User: The target is a probable nicotinate-nucleotide adenylyltransferase from Oscillospiraceae, possibly just one domain of it.

Target sequence: MITALFGGSFDPVHKGHVNAVRSLLDTIPQIDRVIIMPAFLNPFKANAMSPADGKDRMEMCRLAFGSIPVCEVSDYEISKGGVSYTAVTLEHLREIYPGDRLILTVGSDSLESLPRWHRAGDIIKMAEIAAAARSDEDMGRINGYADNIRRLGGVVHIIKTRPFDISSTEIREKILNNQDISCYIEEDVVKYIVCNKIYRNGDSFGCSDVQC

Starting minibinder, 93 residues: SEEEKQKKKLAKLIKKLLDNKEFRELFSDEVKSKMKDFEEKGIESFTLDELKEFLEYLVASAPDDELLDKIVDKMRKILGKDANEVLKILGLN

Predicted structure:
């Protein structure tokens, strides 16, 4: 079978993440499952913009990806505690799915740096690389990065995606300021954030008439 | 107490990391600002758990495995043998 790893902080998960997974599946329709892997993030209490706890980020991922049947949310990195190297997560997936072809999904910026990652040689042996590249990027440059990995014996797929022009950080700032986020976030995730008061510093007003 | 000894040791190790310019330059301006806030409160004023949480925050700030590995490598160079204790706390041993 073919198993793809889609990692990220997902703080919160947004339409850009969902769109990237849909583009992955459109480009490689043979993928049998996509493992959504929220990263371990430590809420440092002195930080006003602390990440949502792992339970909430996992639930938001389940809600956001719930309409894509091949997506499964894994708690492996969160439950392991501490930050995980990609090679360690890939070894875990090899143990769970022995004999599967693994596909590691990365952003185009990561494609440039990947040969310098911790245990990059092992990563390339364990998994094929699917690089999400925006349609407005220089494809000569992106293909150059891919060729560097191919010269090391790696397999690289380029996944063209539409730009998504807001970050999770900007979304968190909008939530803190009681601004509308419904165009950036899946509807069920918006409801979850509002009903559980995620990313807020107290009472909040001006949100939609979301029913809890 | 044993916890107080561990706290004092960890606080000293964190101070050694934060005093190193090359270590600080691995991080974004946002993270550097948090380092400054942490230092201004006084590193010894934090509990053992808070010191561990700060270390975890620093490592979790890495945007990819390349920067994560640079952070780990710099910790080893700065802390020598004591790096193993810190990396064990971080699950990166």
């Amino acid at each position: 079978m073919i198993t793809a790893l889609f990692g990220g902080s997902f703080d919160p998960v947004h339409k850009g993440h969902v769109n990237a997974v849909r583009s992955l599946l459109d480009t490689i329709p043979q993928i049998d499952r996509v493992i959504i892997m929220p990263a371990f993030l430590n809420p440092f209490k002195a930080n006003a913009m602390s990440p949502a706890d792992g339970k909430d980020r996992m639930e938001m991922c389940r809600l956001a990806f719930g309409s894509i049947p091949v997506c499964e949310v894994s708690d492996y990195e969160i439950s392991k505690g501490g930050v995980s190297y990609t090679a360690v997560t890939l070894e875990h997936l090899r143990e769970i799915y022995p004999g599967d072809r693994l596909i590691l999904t990365v952003g185009s910026d990561s494609l440039e740096s990947l040969p310098r990652w911790h245990r990059a040689g092992d990563i390339i042996k364990m998994a094929e690389i699917a690089a999400a590249a925006r349609s407005d990027e220089d494809m000569g440059r992106i293909n150059g990065y891919a060729d560097n990995i191919r010269r090391l014996g790696g397999v690289v797929h380029i996944i063209k995606t539409r730009p998504f022009d807001i970050s999770s950080t900007e979304i968190r700032e909008k939530i803190l300021n009681n601004q509308d986020i419904s165009c950036y976030i899946e509807e069920d995730v918006v409801k979850y954030i509002v009903c559980n008061k995620i990313y807020r510093n107290g009472d909040s007003f001006g949100c939609s008439d979301v029913q809890c | 107490s044993e916890e107080e000894k561990q706290k004092k040791k960890l606080a000293k190790l964190i101070k050694k990391l934060l005093d190193n310019k090359e270590f600080r330059e691995l991080f974004s301006d946002e993270v550097k600002s948090k380092m400054k806030d942490f230092e201004e409160k006084g590193i010894e004023s934090f509990t053992l758990d808070e010191l561990k949480e700060f270390l975890e925050y620093l490592v979790a700030s890495a945007p990819d495995d390349e920067l994560l590995d640079k952070i780990v490598d710099k910790m080893r160079k700065i802390l020598g043998k004591d790096a193993n204790e810190v990396l064990k706390i971080l699950g990166l041993n």

What is the site like?

Reply: It spans the target's loops around Phe40 to Phe44 and Val83 to Tyr85, plus Thr86, Ser113, Arg116, Trp117 and His118. All structures and outcomes here are computed predictions, with no binding measured. Edited residues are always the binder's, and the partners they contact are the target's.

User: What happens with Phe38 to Tyr and Glu66 to Gly?

Reply: Phe38 rests on Phe44, and Glu66 forms a salt bridge with Arg116. The candidate comes out behind the start in the prediction. Tyr38 keeps its contact, but Gly66 only grazes Trp117, and binder Asp64 trades Ser113 for Ser110. Losing the charge pair may hurt, as may putting flexible glycine in a helix.

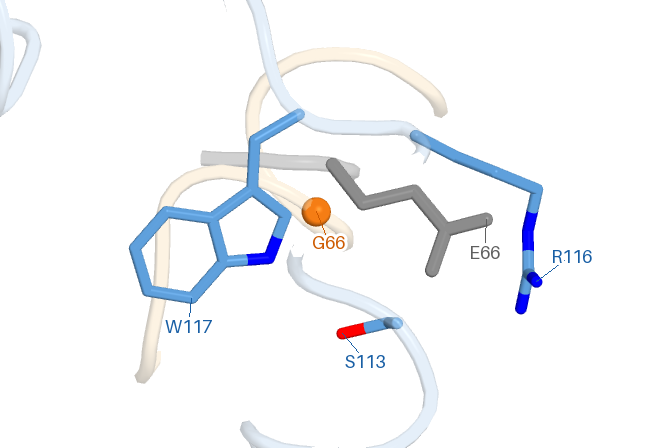
Glu66 to Gly near Ser113, Arg116 and Trp117, with old side chains gray, new ones orange and target residues blue. These views use one predicted model apiece and draw its polar contacts as dashes; the text goes by what most predictions agree on, which may be fewer bonds.

User: And Lys34 to Tyr with Glu53 to Thr?

Reply: Lys34 hydrogen-bonds to Asn47, while Glu53 lies against Asn42. This pair lands far behind, with no reliable placement on the target. Either long polar side chain could be missed.

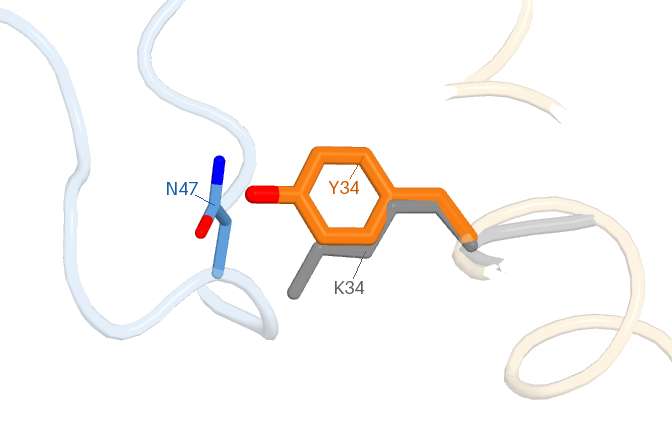
Lys34 to Tyr near Asn47, overlaid on the earlier pose.

User: What about Asp69 to Glu and Val72 to Leu?

Reply: Asp69 hydrogen-bonds to Tyr85 and touches His118; Val72 brushes Tyr85. The prediction puts this far behind, and the pose is uncertain. Both side chains grow, which may crowd Tyr85.

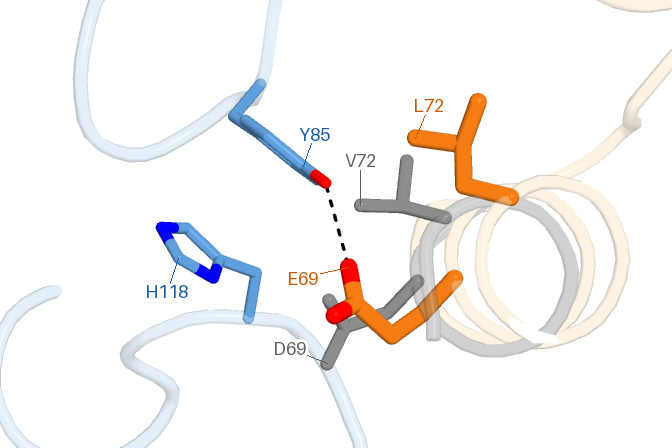
Asp69 to Glu and Val72 to Leu beside Tyr85 and His118.

User: Ala60 to Val with Asp65 to Asn?

Reply: Ala60 skims Phe40 and Val83. Asp65 sits against Tyr85, Thr86 and Trp117, hydrogen-bonding to Thr86's backbone and side chain. The candidate falls far behind, without a dependable pose. The lost charge or valine's extra bulk could be responsible.

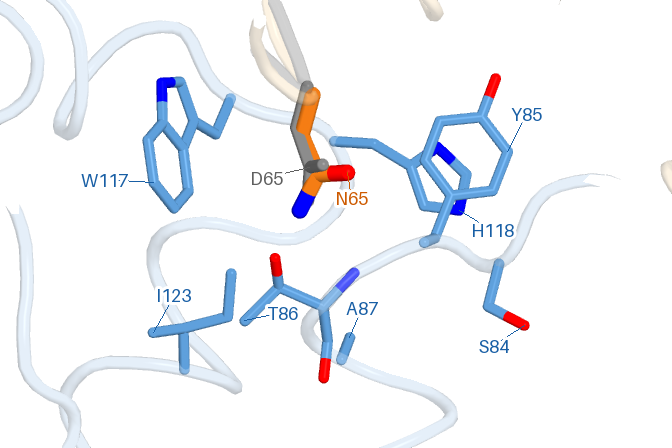
Asp65 to Asn near Tyr85, Thr86 and Trp117, overlaid on the earlier pose.

User: How do Asp64 to Ser and Asp69 to Leu fare?

Reply: Loop residue Asp64 hydrogen-bonds to Ser113 and leans on Trp117; Asp69 bonds to Tyr85. Again the result is far behind, with no convincing arrangement. Leucine's side chain cannot hydrogen-bond, and removing two acids near Arg116 may add to the cost.

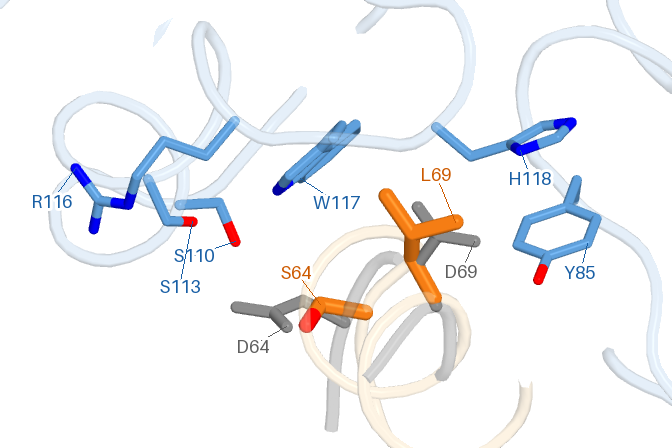
Asp64 to Ser and Asp69 to Leu near Tyr85, Ser113 and Trp117, overlaid on the earlier pose.

User: Glu56 to Leu and Val59 to Gly?

Reply: In helix 4, Glu56 contacts Phe40 and hydrogen-bonds to Asn42, while Val59 grazes Val83. This candidate comes out ahead in the prediction and becomes the current lead, carrying both edits forward. Leu56 gives up the hydrogen bond but still packs against both residues. Binder Leu90 gains a backbone-to-backbone hydrogen bond with Val83, and binder Leu92 now nestles against Val83. Leucine plausibly suits Phe40's nonpolar ring better than an acid does, and glycine may make room near Val83, though their effects cannot be separated.

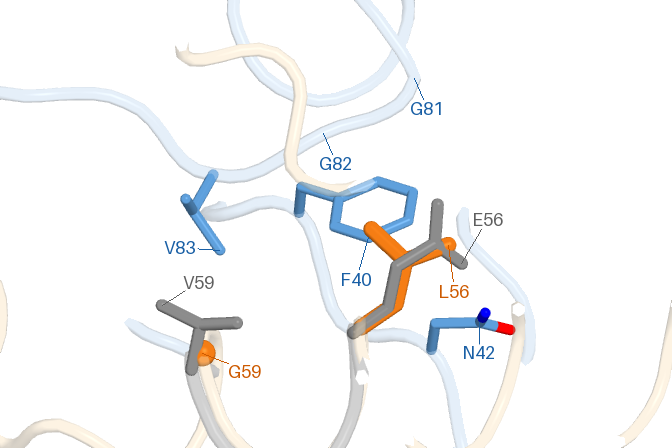
Glu56 to Leu and Val59 to Gly near Phe40, Asn42 and Val83.

User: From there, Glu66 to Asp and Asp69 to His?

Reply: Glu66 pairs with Arg116, and Asp69 bonds to Tyr85. The candidate comes out behind the current lead. Asp66 keeps the salt bridge and also touches Ser113, but His69 only brushes Tyr85, Arg116 and His118. The missing hydrogen bond looks the likelier cause.

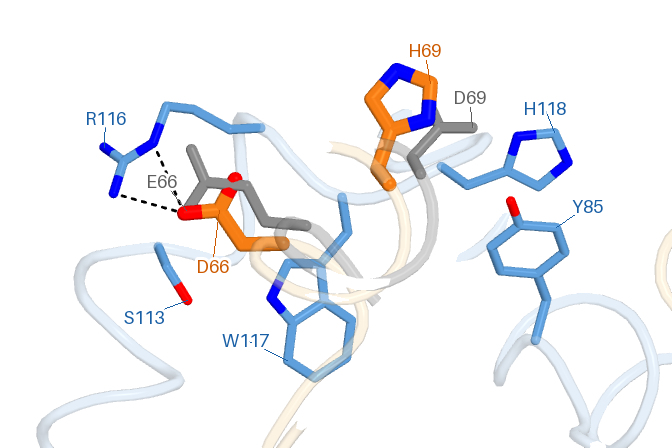
Glu66 to Asp and Asp69 to His near Tyr85, Arg116 and His118.

User: What if Glu66 to Asp comes with Phe46 to Leu?

Reply: Loop residue Phe46 lightly touches Phe44, and Glu66 has its Arg116 bridge. The prediction comes out about level, so the current lead stays. Leu46 makes no lasting contact and binder Asp64 slips off Trp117, but Asp66 holds the bridge. Either acid seems workable at 66, which points further toward His69 in the previous candidate.

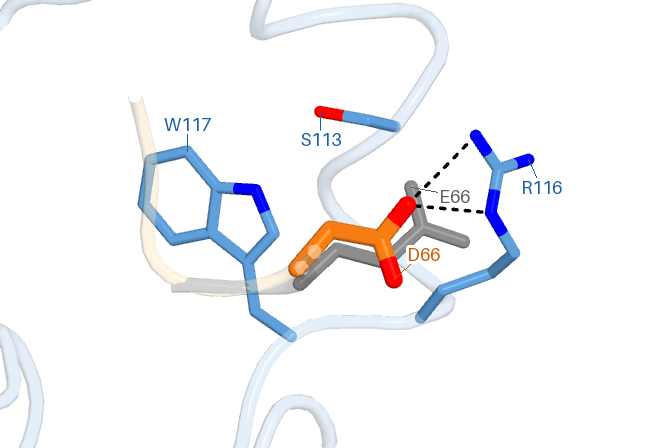
Glu66 to Asp near Ser113, Arg116 and Trp117.

User: Asp65 to Glu and Leu90 to Val?

Reply: Asp65 hydrogen-bonds to Thr86, and Leu90, in helix 6, bonds to Val83's backbone. This one ends up far behind. Both new residues keep the old contacts, and only binder Asp64's packing on Trp117 disappears, so the contacts do not explain so large a drop.

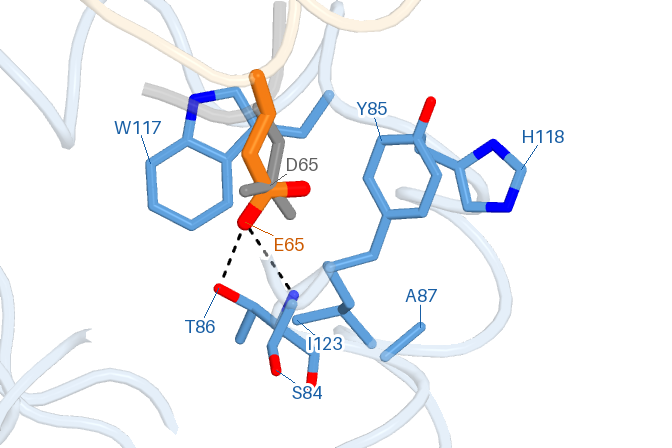
Asp65 to Glu near Tyr85, Thr86 and Trp117.

User: Leu68 to Val with Gly91 to Ser?

Reply: Leu68 packs against Val83 and Tyr85, while Gly91 just reaches Val83. The candidate trails far behind, and its position is unresolved. Valine may be too short for that nonpolar patch, or the loop may need glycine's backbone freedom.

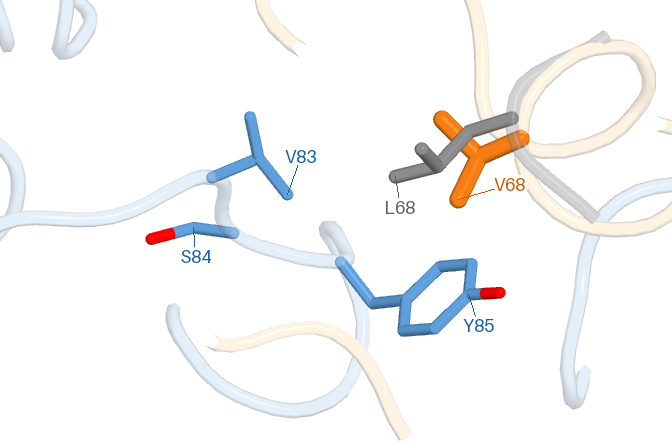
Leu68 to Val near Val83 and Tyr85, overlaid on the earlier pose.

User: Phe54 to Ile and Asp69 to Phe?

Reply: Phe54 lies against Phe44, and Asp69 bonds to Tyr85. The result is far behind, and the binder shifts. Ile54 hardly meets Phe44, Phe69 settles on Ser113, Arg116 and Trp117, and binder Leu56 leaves Phe40 and Asn42. New contacts, including a salt bridge from binder Glu30 to Arg172, apparently cannot make up for those lost.

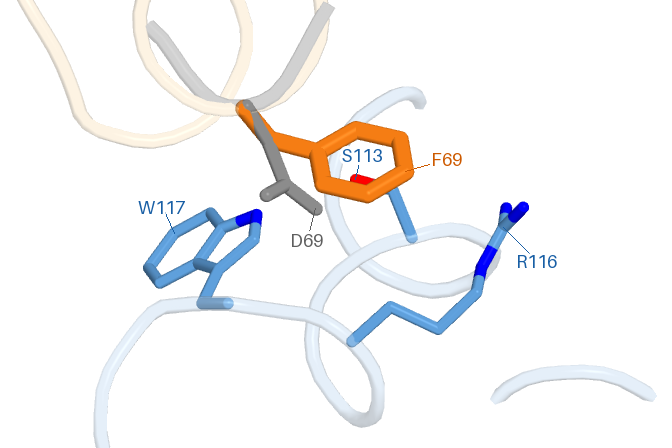
Asp69 to Phe near Ser113, Arg116 and Trp117, with the old binder overlaid on the new pose.

User: What about Asp65 to Asn and Glu66 to Asn?

Reply: These helix 5 acids engage Thr86 and Arg116, respectively. Together the edits come out far behind. Asn65 keeps its hydrogen bonds but packs less on Thr86, and Asn66 loses the salt bridge. Charge probably matters here, although charge alone is not enough in the Glu65 candidate.

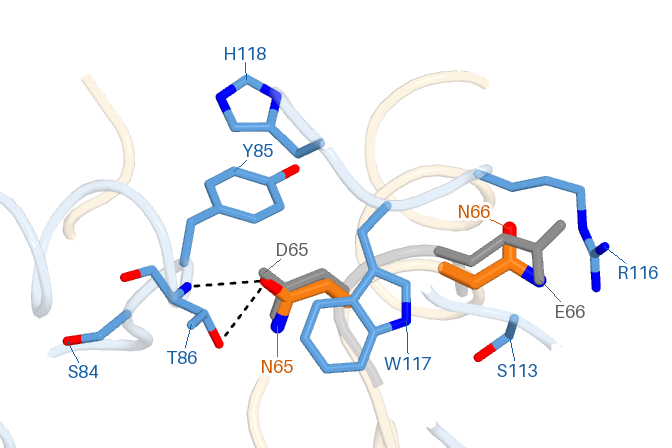
Asp65 to Asn and Glu66 to Asn near Thr86, Arg116 and Trp117.

User: Phe38 to Met with Gly91 to Ser?

Reply: Phe38, in helix 3, rests on Phe44, and Gly91 skims Val83. The prediction places this far behind, with no trustworthy pose. Both Ser91 candidates fare this way, which casts suspicion on serine without isolating it.

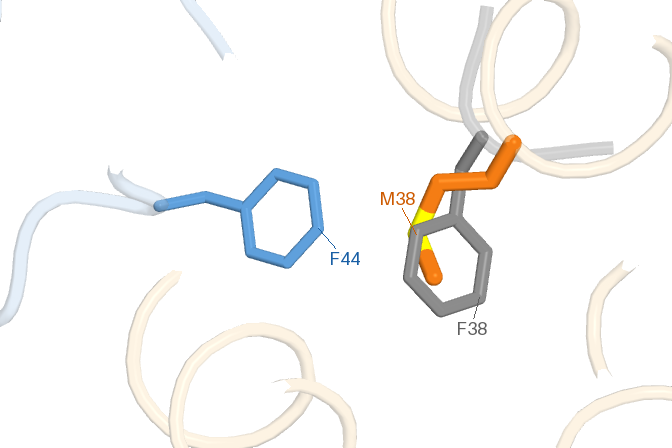
Phe38 to Met beside Phe44, overlaid on the earlier pose.

User: Lys41 to Tyr and Leu90 to Asp?

Reply: Binder Lys41 grazes target Ala46, and Leu90 bonds to Val83's backbone. Far behind is the outcome here too, with the placement unclear. That bond needs no particular side chain, so leucine may instead help hold helix 6 in place; Tyr41 could also contribute.

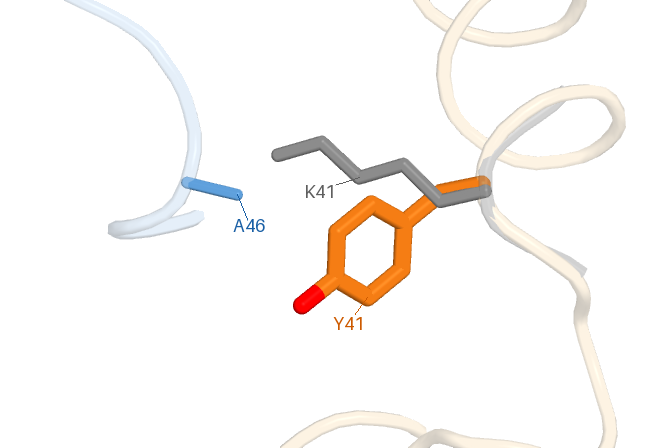
Lys41 to Tyr near Ala46, overlaid on the earlier pose.

User: Phe38 to Met and Leu68 to Tyr?

Reply: Phe38 contacts Phe44, and Leu68 sits against Val83 and Tyr85. The candidate drops far behind and finds no settled pose. Tyrosine may be too bulky where valine seems too short, but Met38 is also in both of its far-behind candidates without being tested alone.

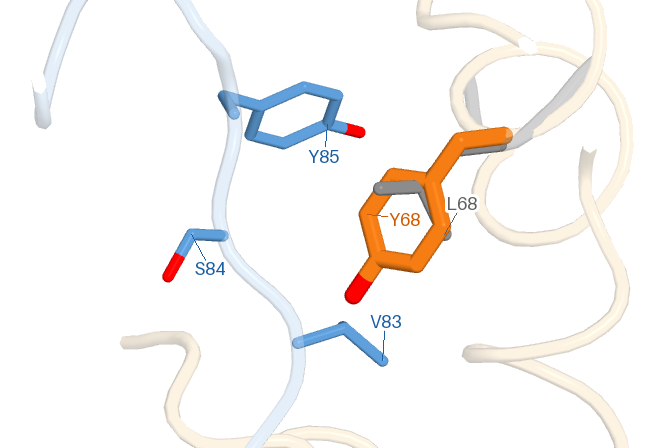
Leu68 to Tyr near Val83 and Tyr85, overlaid on the earlier pose.

User: Phe38 to Val and Tyr57 to Met?

Reply: Both rings pack against Phe44. This pair comes out ahead in the prediction, and both edits enter the current lead. Val38 and Met57 keep the Phe44 contact, and Met57 adds Asn42. Binder Leu56 now touches Pro43, and binder Ala60 meets Leu41. Slimmer side chains may let this target loop seat more snugly, though neither edit earns the credit alone.

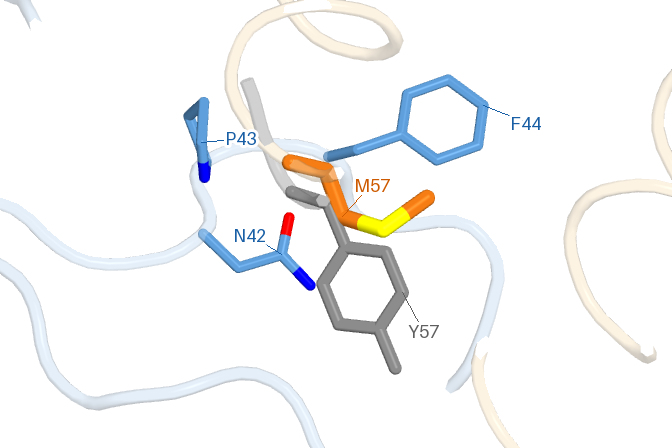
Tyr57 to Met near Asn42, Pro43 and Phe44.

User: Leu56 to Lys and Ala60 to Ser?

Reply: Leu56 lies on Phe40 and Pro43, and Ala60 on Leu41. The candidate comes out far behind the current lead. Lys56 contacts Phe40 and Asn42 and hydrogen-bonds to Gly81's backbone, while Ser60 bonds to Asn42's backbone. These bonds probably fail to repay the lost nonpolar packing and the cost of pulling polar groups out of water.

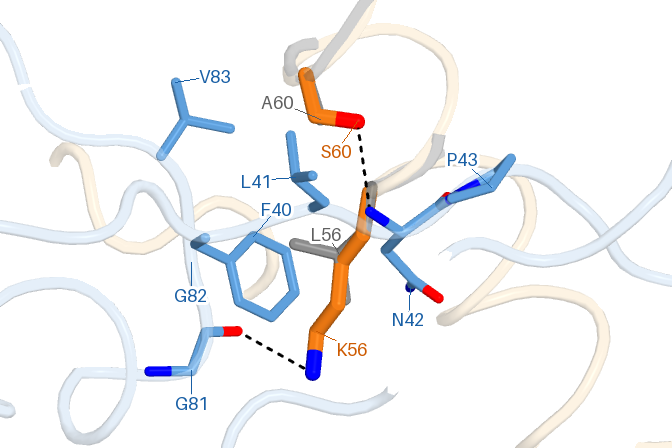
Leu56 to Lys and Ala60 to Ser near Phe40, Leu41, Asn42 and Gly81.

User: Which design is best overall?

Reply: The one combining Phe38 to Val, Glu56 to Leu, Tyr57 to Met and Val59 to Gly. It comes out far ahead of the start in the prediction, with a confidently modelled interface.

Final sequence: SEEEKQKKKLAKLIKKLLDNKEFRELFSDEVKSKMKDVEEKGIESFTLDELKEFLLMLGASAPDDELLDKIVDKMRKILGKDANEVLKILGLN

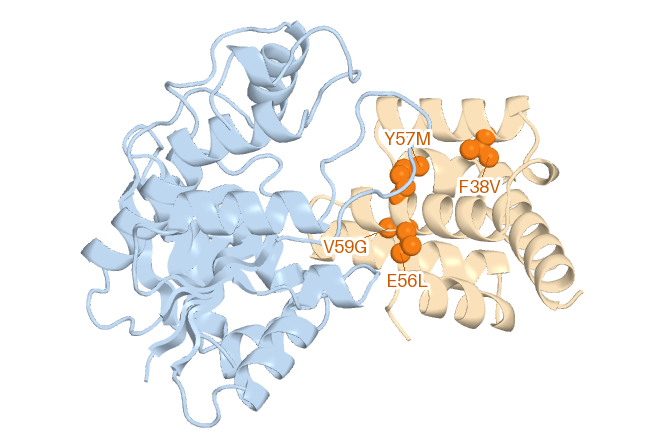
The final complex, with the target pale blue, the binder pale orange and side chains that differ from the start as orange spheres.

User: What does this target want from a binder?

Reply: The predictions favor nonpolar packing on the target's Phe40 to Phe44 loop: binder Val38, Phe46, Phe54 and Met57 around Phe44, Leu56 on Phe40 and Pro43, and small Ala60 on Leu41. At target Val83 and Tyr85, they favor binder Leu68 and Leu92, Leu90's backbone bond, and glycine at 59 and 91.

They also favor an acidic cluster on the binder: Asp64 for Ser113, Asp65 for Thr86, Glu or Asp at 66 for Arg116, and Asp69 for Tyr85. They argue against neutralizing those acids, lengthening Asp65 or Asp69, resizing Leu68, or making 56 and 60 polar. Because the edits come in pairs, each single-position preference remains an inference.